Scientist: What surface does the binder cover on this CYTH domain-containing protein from Planctopirus?

The target sequence: MADIEVEMKFSLNDVEEFRGVLLAHEAICAGPATTESDEYFAHPGRDFATTGEALRVRSTPLETILTYKGPRLDQLTKTRHEIEAPLVGPMGALAADKSPLAICQILLALGFRSVRKVVKSRQFWTLPDEEYVLVCTIDHIPELGDFAELEIITEEHAWQPARDRLLEWAARLKLDQPENRSYLELLLDHEQRPS

The starting 85-residue minibinder: RRIYRGARRLMLQYLFDLLNLAEDDDDGDEDEVYALYDEFFNELEDAADDDDDDDDDDRERRVARIVRRFTRRRLRLQRRLRRRR

The two are predicted to dock like this:
Amino acid sequence: MADIEVEMKFSLNDVEEFRGVLLAHEAICAGPATTESDEYFAHPGRDFATTGEALRVRSTPLETILTYKGPRLDQLTKTRHEIEAPLVGPMGALAADKSPLAICQILLALGFRSVRKVVKSRQFWTLPDEEYVLVCTIDHIPELGDFAELEIITEEHAWQPARDRLLEWAARLKLDQPENRSYLELLLDHEQRPS
Amino acid sequence: RRIYRGARRLMLQYLFDLLNLAEDDDDGDEDEVYALYDEFFNELEDAADDDDDDDDDDRERRVARIVRRFTRRRLRLQRRLRRRR
């Protein structure tokens, strides 16, 4: 059964001020920022830009994961069905080959096209919610600037209560600059901007 | 038994950094890192198996508490390993 991802993105004007807000609400910084490298693929016959779907291969120092995201279920949050296929887990990453990932080669052979690689530096914070594992990330994308994302990590089938709780936290944290576009969409828009 | 994939991912995020701090020539430190993660996954599995009459809200609350507790334990272990290097 596909999991449901509930998340919301916000632009940040002042990252250090926002870190202060997180500390004031007793959030716990889970560790230093790490690099996530996401390569996104376009389907050869189905226009993901129109359907709102996404397919990516994510590489971190610990994992390689193939992820499919379905169309959005909610206008305010990025609520989607999500299917993850871990390809290289933490134990395998210790012996990982530095060559290009075979799954990317398979997708290309099947007719998928690489759209864009999105590279970000991401720092995780946990919020002290009593019901959900609620995570805030602080992300930096060199071309775009700084962002926060709120995400609920849950296996529940009913996403609406999680969505409501996420919105409540956004208000508590005074996150007032929502961004509906994915980092992929933002990068593609930025690259088409005249300079 | 795929329950709590998000919680697993969050905790695993920093495993490689922690193993790097546990130098190879000190097997006790690596064993301690693996023992911490074994305890975490065992508690997650126990939360999934204790499902008779519990509702989903109680299960999610238990998972949230497990994640918070083990995040604090991981951070303490990380600080201790850094002091030894």

Colleague: Its first and third helices lie across strands and loops where hydrophobic side chains sit among many glutamates. All structures here are modeled, so every effect on binding is a prediction.

Scientist: What comes of alanine in place of both Asp57 and Thr71, in the binder's third helix?

Colleague: This design is predicted to bind more tightly and becomes the incumbent. Ala71 rests against target Ile28, which threonine only grazed, while position 57 has no steady contact either way. The binder also shifts, so neither mutation can take sole credit.

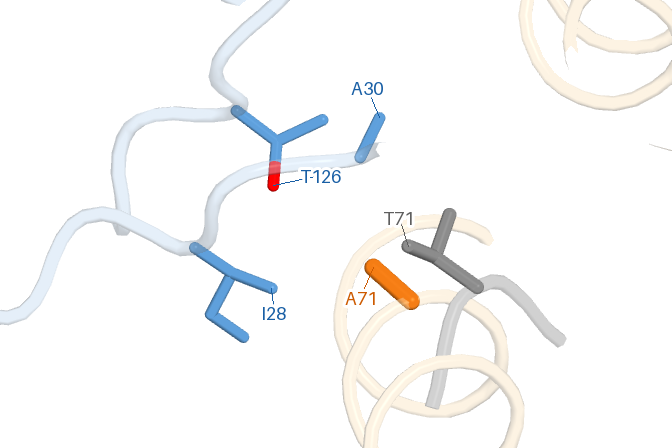
Alanine in place of Thr71 near target Ile28, Ala30 and Thr126, with the old side chain gray, the new orange and the target's residues blue. These views use one predicted model apiece and draw its polar contacts as dashes; some don't hold up in repeat predictions, and the text doesn't count them.

Scientist: And tryptophan in place of Leu10, in the first helix?

Colleague: The calculation strongly disfavors it. Leucine lies against target Val135, whereas the tryptophan design finds no reliable placement. The large ring probably cannot fit.

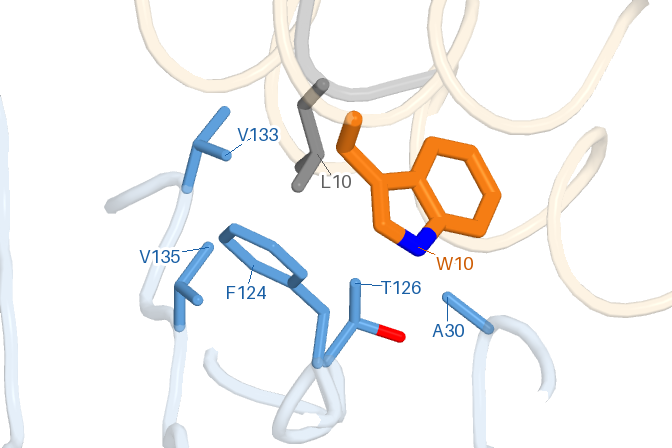
Tryptophan in place of Leu10, with target Phe124, Thr126 and Val135.

Scientist: How about leucine in place of Ala7, with phenylalanine in place of Leu75?

Colleague: The pair is inferior by the score. Leu7 reaches target Val133, but Phe75 loses leucine's contact with target Ile28. The binder moves, and its Arg2 loses two salt bridges. Either mutation could be responsible.

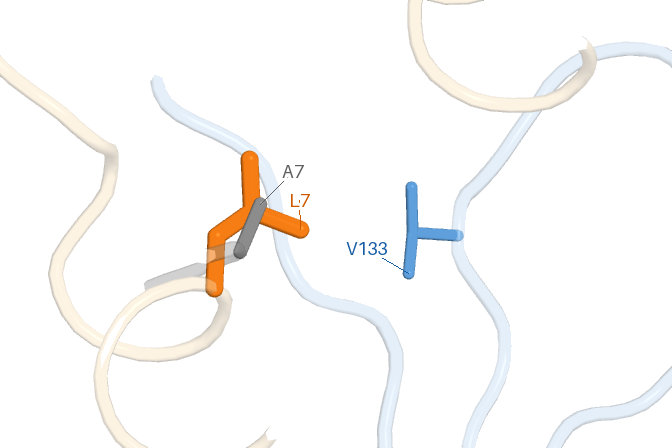
Leucine in place of Ala7, beside target Val133.

Scientist: What does glutamine in place of Arg2 do?

Colleague: It is predicted to weaken binding. Arginine pairs with target Asp3, Glu82 and Glu151, while glutamine merely brushes Asp3 and the binder shifts. That acidic cluster seems to suit a positive charge.

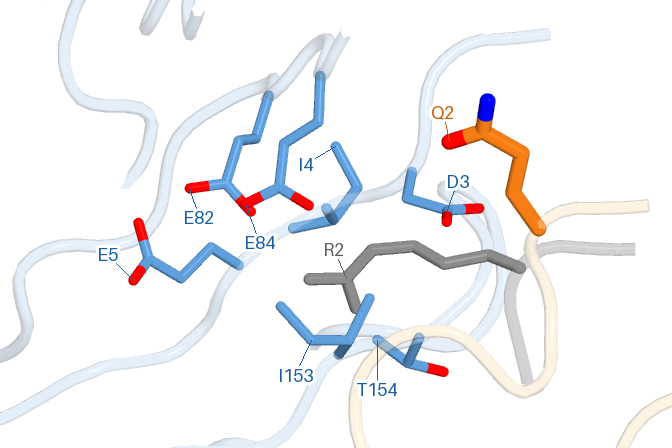
Glutamine in place of Arg2, near target Asp3, Glu5 and Glu82.

Scientist: And arginine in place of Glu60, in the third helix?

Colleague: It is predicted to stabilize the complex, so it carries forward. Glutamate's hydrogen bonds to target Thr154 and the Glu155 backbone give way to a salt bridge with target Glu131, and contact with target Tyr132 remains. Complementing these acidic loops probably helps, even though binder Arg2 loses two salt bridges.

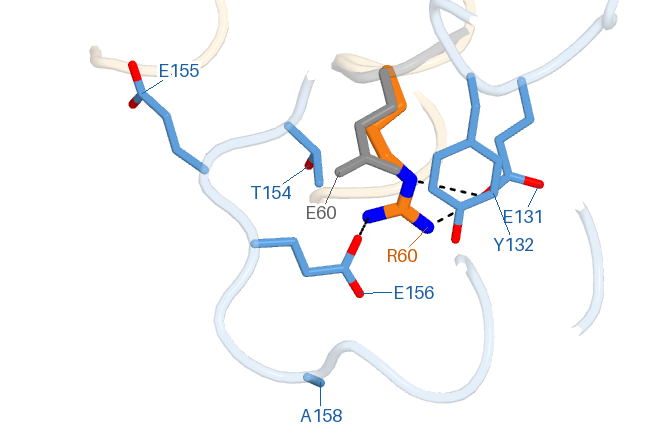
Arginine in place of Glu60, with target Glu131, Tyr132, Thr154 and Glu155.

Scientist: What about leucine in place of Gln13, together with methionine in place of Tyr14?

Colleague: The calculation favors them, and both join the incumbent. Leu13 keeps the contact with target Phe124 and adds target Leu62, a sensible hydrophobic match. Met14 touches only target Ala30, giving up tyrosine's wider packing and its hydrogen bond to the target's Pro32 backbone. Their separate effects are unknown.

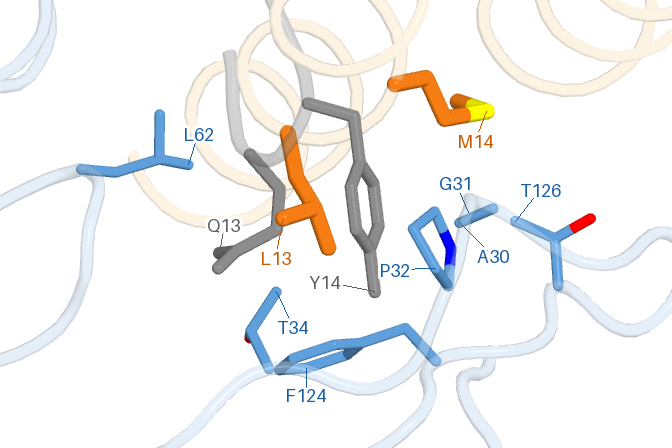
Leucine in place of Gln13 and methionine in place of Tyr14, with target Ala30, Pro32, Leu62 and Phe124.

Scientist: How does glutamate in place of Arg9 fare?

Colleague: That design is predicted to bind more weakly. Arginine's salt bridges with target Glu63 and Glu84 vanish, and the new carboxylate sits near Glu84, which likely repels it.

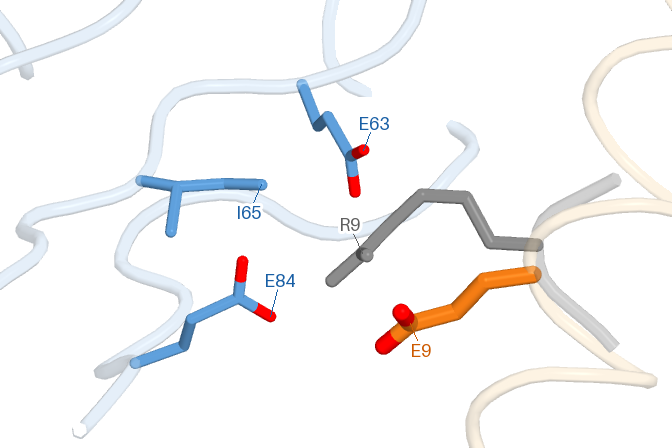
Glutamate in place of Arg9, near target Glu63 and Glu84.

Scientist: And leucine in place of Phe16?

Colleague: The score is essentially unchanged, so phenylalanine stays. Both touch target Leu62, and leucine trades target Pro61 for Leu94. Either hydrophobic side chain appears adequate.

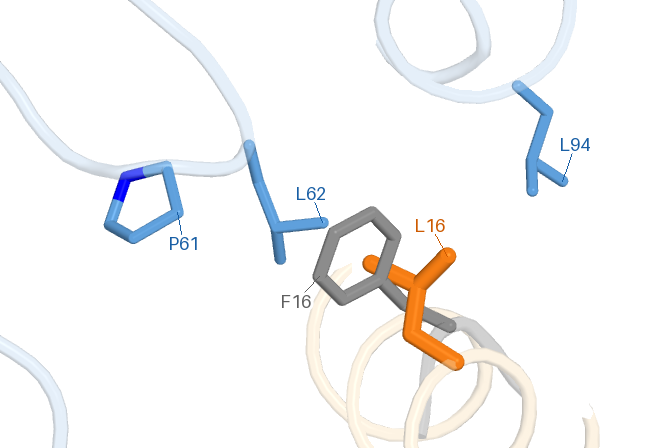
Leucine in place of Phe16, with target Pro61, Leu62 and Leu94.

Scientist: What happens with lysine in place of Ala57 and isoleucine in place of Ala71?

Colleague: Together they are predicted to destabilize the complex. Lys57 meets target Glu131, and Ile71 touches target Thr126 as well as Ile28. However, binder Ala64 and Arg68 lose their packing against target Tyr132 and Pro128. Added bulk may lift the helix, though neither mutation is isolated.

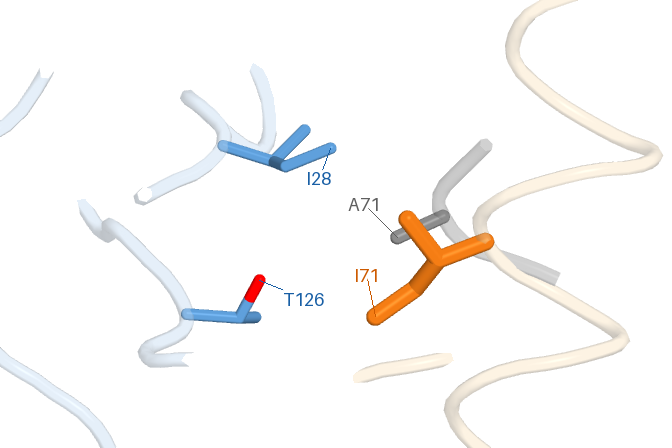
Isoleucine in place of Ala71, beside target Ile28 and Thr126.

Scientist: And glutamine in place of Leu13, with aspartate in place of Arg60?

Colleague: The calculation disfavors this combination. Gln13 touches the same target residues as leucine, but with a polar group. Asp60 hydrogen-bonds to target Thr154 and forfeits arginine's salt bridges, by now with target Glu131 and Glu156. Both changes could cost something.

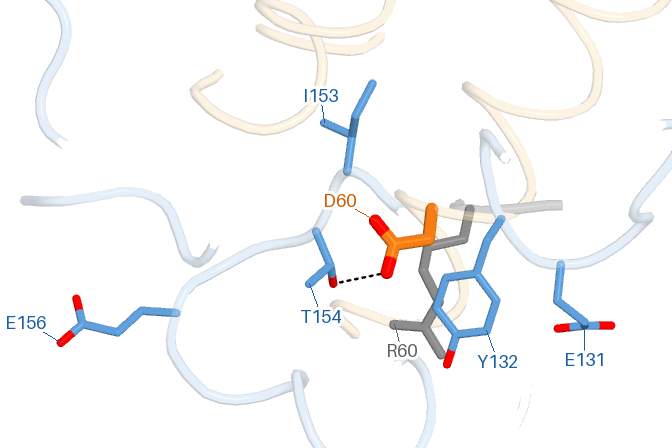
Aspartate in place of Arg60, with target Glu131, Tyr132, Thr154 and Glu156.

Scientist: What about phenylalanine in place of Leu10, with glutamate in place of Arg60?

Colleague: This one is far inferior by the score. Phe10 keeps target Val135 but exchanges Thr126 for Phe124, and Glu60 loses arginine's salt bridges. Glutamate already compared poorly with arginine there, and the ring may add crowding.

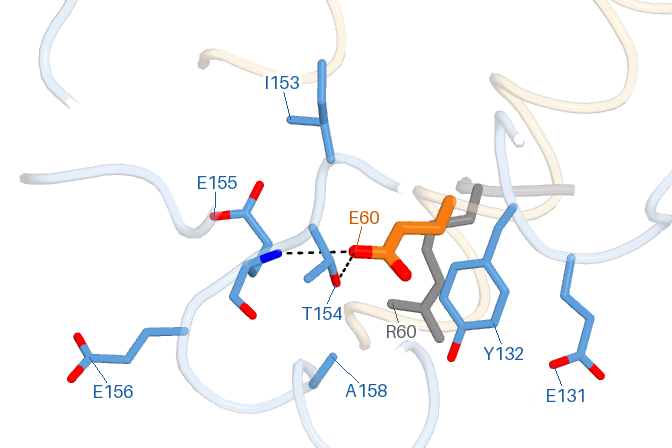
Glutamate in place of Arg60, with target Glu131, Thr154, Glu155 and Glu156.

Scientist: How does methionine in place of Ala64 turn out?

Colleague: Weaker binding is predicted. Alanine sits against target Glu131 and Tyr132, whereas methionine reaches Glu130 and Val133. Binder Val67 and Arg68 lose their packing on target Val133 and Pro128, suggesting that a small residue lets this helix settle closer.

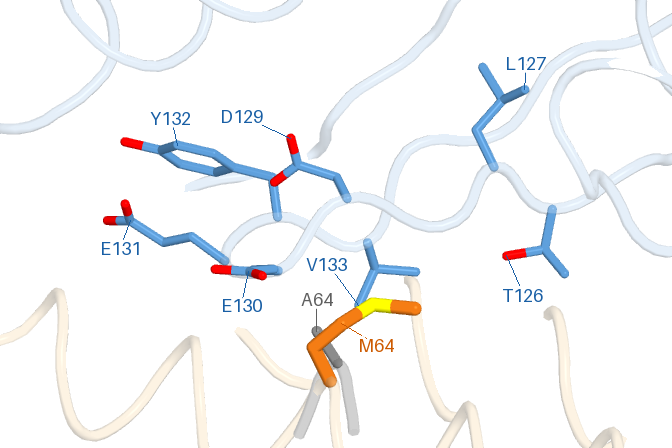
Methionine in place of Ala64, along target Glu130, Glu131, Tyr132 and Val133.

Scientist: And lysine in place of both Arg9 and Leu10?

Colleague: The pair is predicted to destabilize the complex greatly. Lys9 keeps the salt bridge to target Glu84, loses Glu63 and approaches the like-charged target Arg58. Lys10 pairs with target Glu151 but leaves Thr126 and Val135. A charge at that largely nonpolar spot is a plausible cause, though unproven.

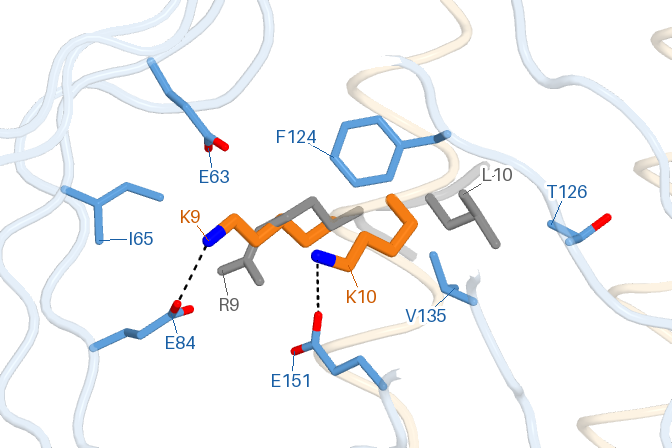
Lysine in place of Arg9 and Leu10, with target Glu63, Glu84, Val135 and Glu151.

Scientist: What does methionine in place of Arg9 do?

Colleague: Predicted binding is about the same, and the incumbent keeps arginine. Methionine gives up both salt bridges but lies against target Leu62 and Pro90. Hydrophobic contact apparently compensates, so glutamate's trouble here may be largely repulsion.

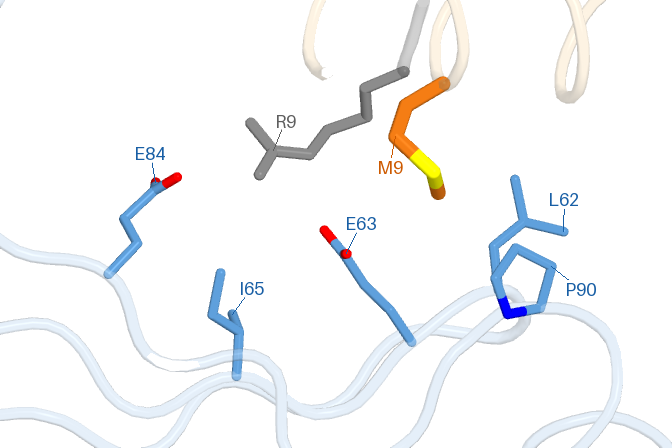
Methionine in place of Arg9, with target Leu62, Glu63, Glu84 and Pro90.

Scientist: And isoleucine in place of Leu10, with glycine in place of Leu13?

Colleague: That design is inferior by the score. Ile10 preserves contact with target Thr126 and Val135, but Gly13 leaves target Leu62 and Phe124 uncovered, and binder Arg9 changes partners. Glycine, which also tends to loosen helices, is the likelier cause.

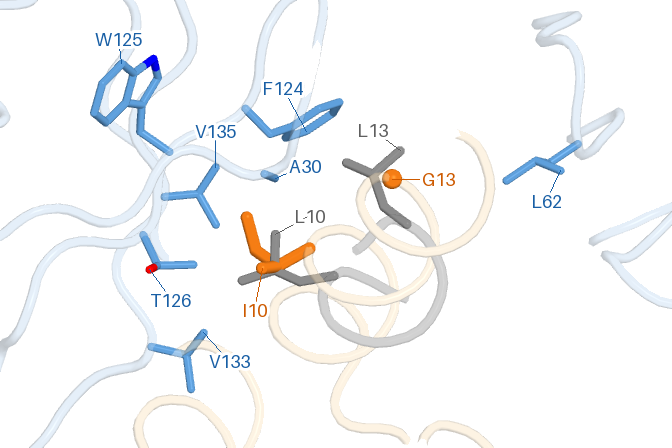
Isoleucine in place of Leu10 and glycine in place of Leu13, with target Leu62, Phe124, Thr126 and Val135.

Scientist: How about lysine in place of Arg74, in the third helix?

Colleague: Tighter binding is predicted, making this the incumbent. Lysine keeps the hydrogen bond to the target's Cys29 backbone but loses arginine's contacts with Ala30. Far away, binder Arg2 gains a salt bridge with target Glu5. The local contacts do not explain the improvement.

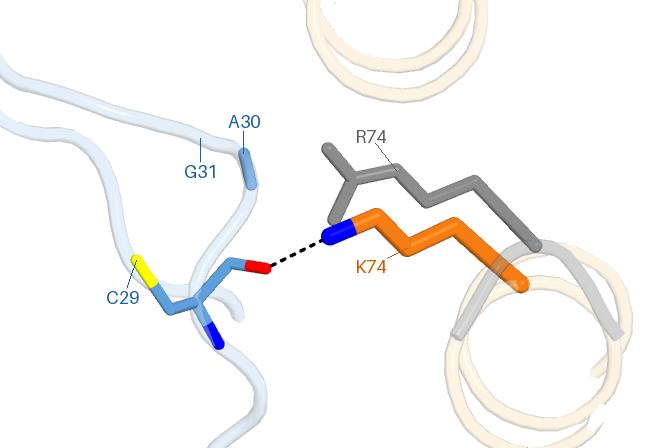
Lysine in place of Arg74, beside target Cys29, Ala30 and Gly31.

Scientist: And tyrosine in place of Arg8?

Colleague: The calculation shows no clear preference, so arginine remains. Neither side chain makes lasting contact with the target.

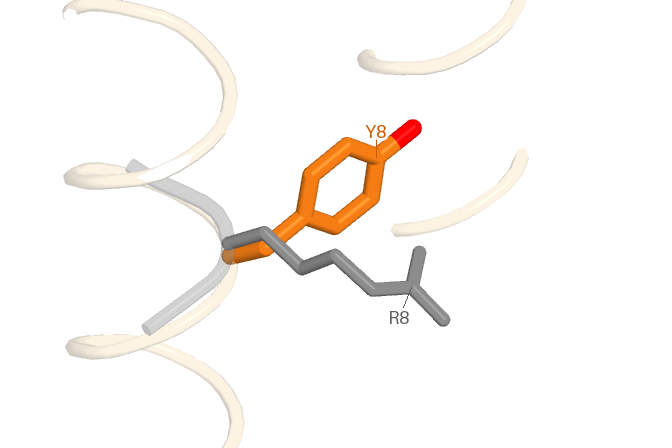
Tyrosine in place of Arg8, with no target residue close enough to draw.

Scientist: Which design is best overall?

Colleague: The one carrying Leu13, Met14, Ala57, Arg60, Ala71 and Lys74. It is far superior to the start by the score, and its interface is modeled with confidence.

Its sequence: RRIYRGARRLMLLMLFDLLNLAEDDDDGDEDEVYALYDEFFNELEDAADDDDDDDDADRRRRVARIVRRFARRKLRLQRRLRRRR

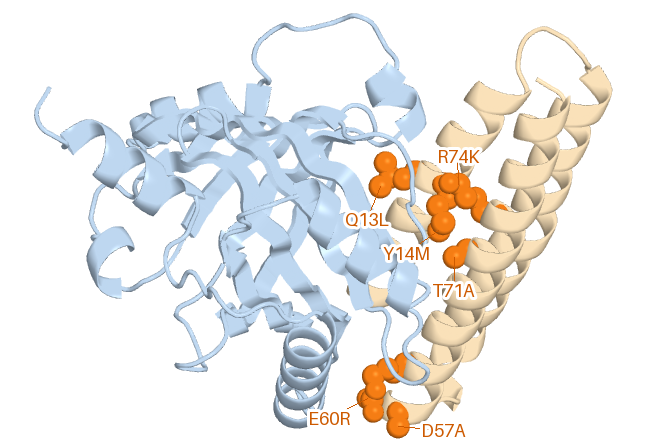
The whole final complex, with the target pale blue, the binder pale orange and the side chains that differ from the start as orange spheres.

Scientist: So what does this target want from a binder?

Colleague: The predictions favor a hydrophobic core with positive charge around it. On the binder's first helix, that means Leu10 against target Thr126, Leu13 against target Leu62 and Phe124, and phenylalanine or leucine at 16. Arg2 suits the acidic cluster around target Glu82, while position 9 accepts arginine or methionine.

On the third helix, they favor arginine at 60 beside the acidic loops, although in the final model it only packs against target Tyr132. They also favor alanine at 64, lysine at 74 by the target's Cys29 backbone and, less certainly, Ala71 and Leu75 against target Ile28.

They argue against acids at binder positions 9 and 60, glutamine at 2, tryptophan at 10 and bulk at 64. Phenylalanine or lysine at 10 and glycine at 13 also look unfavorable, though each appears only alongside another mutation.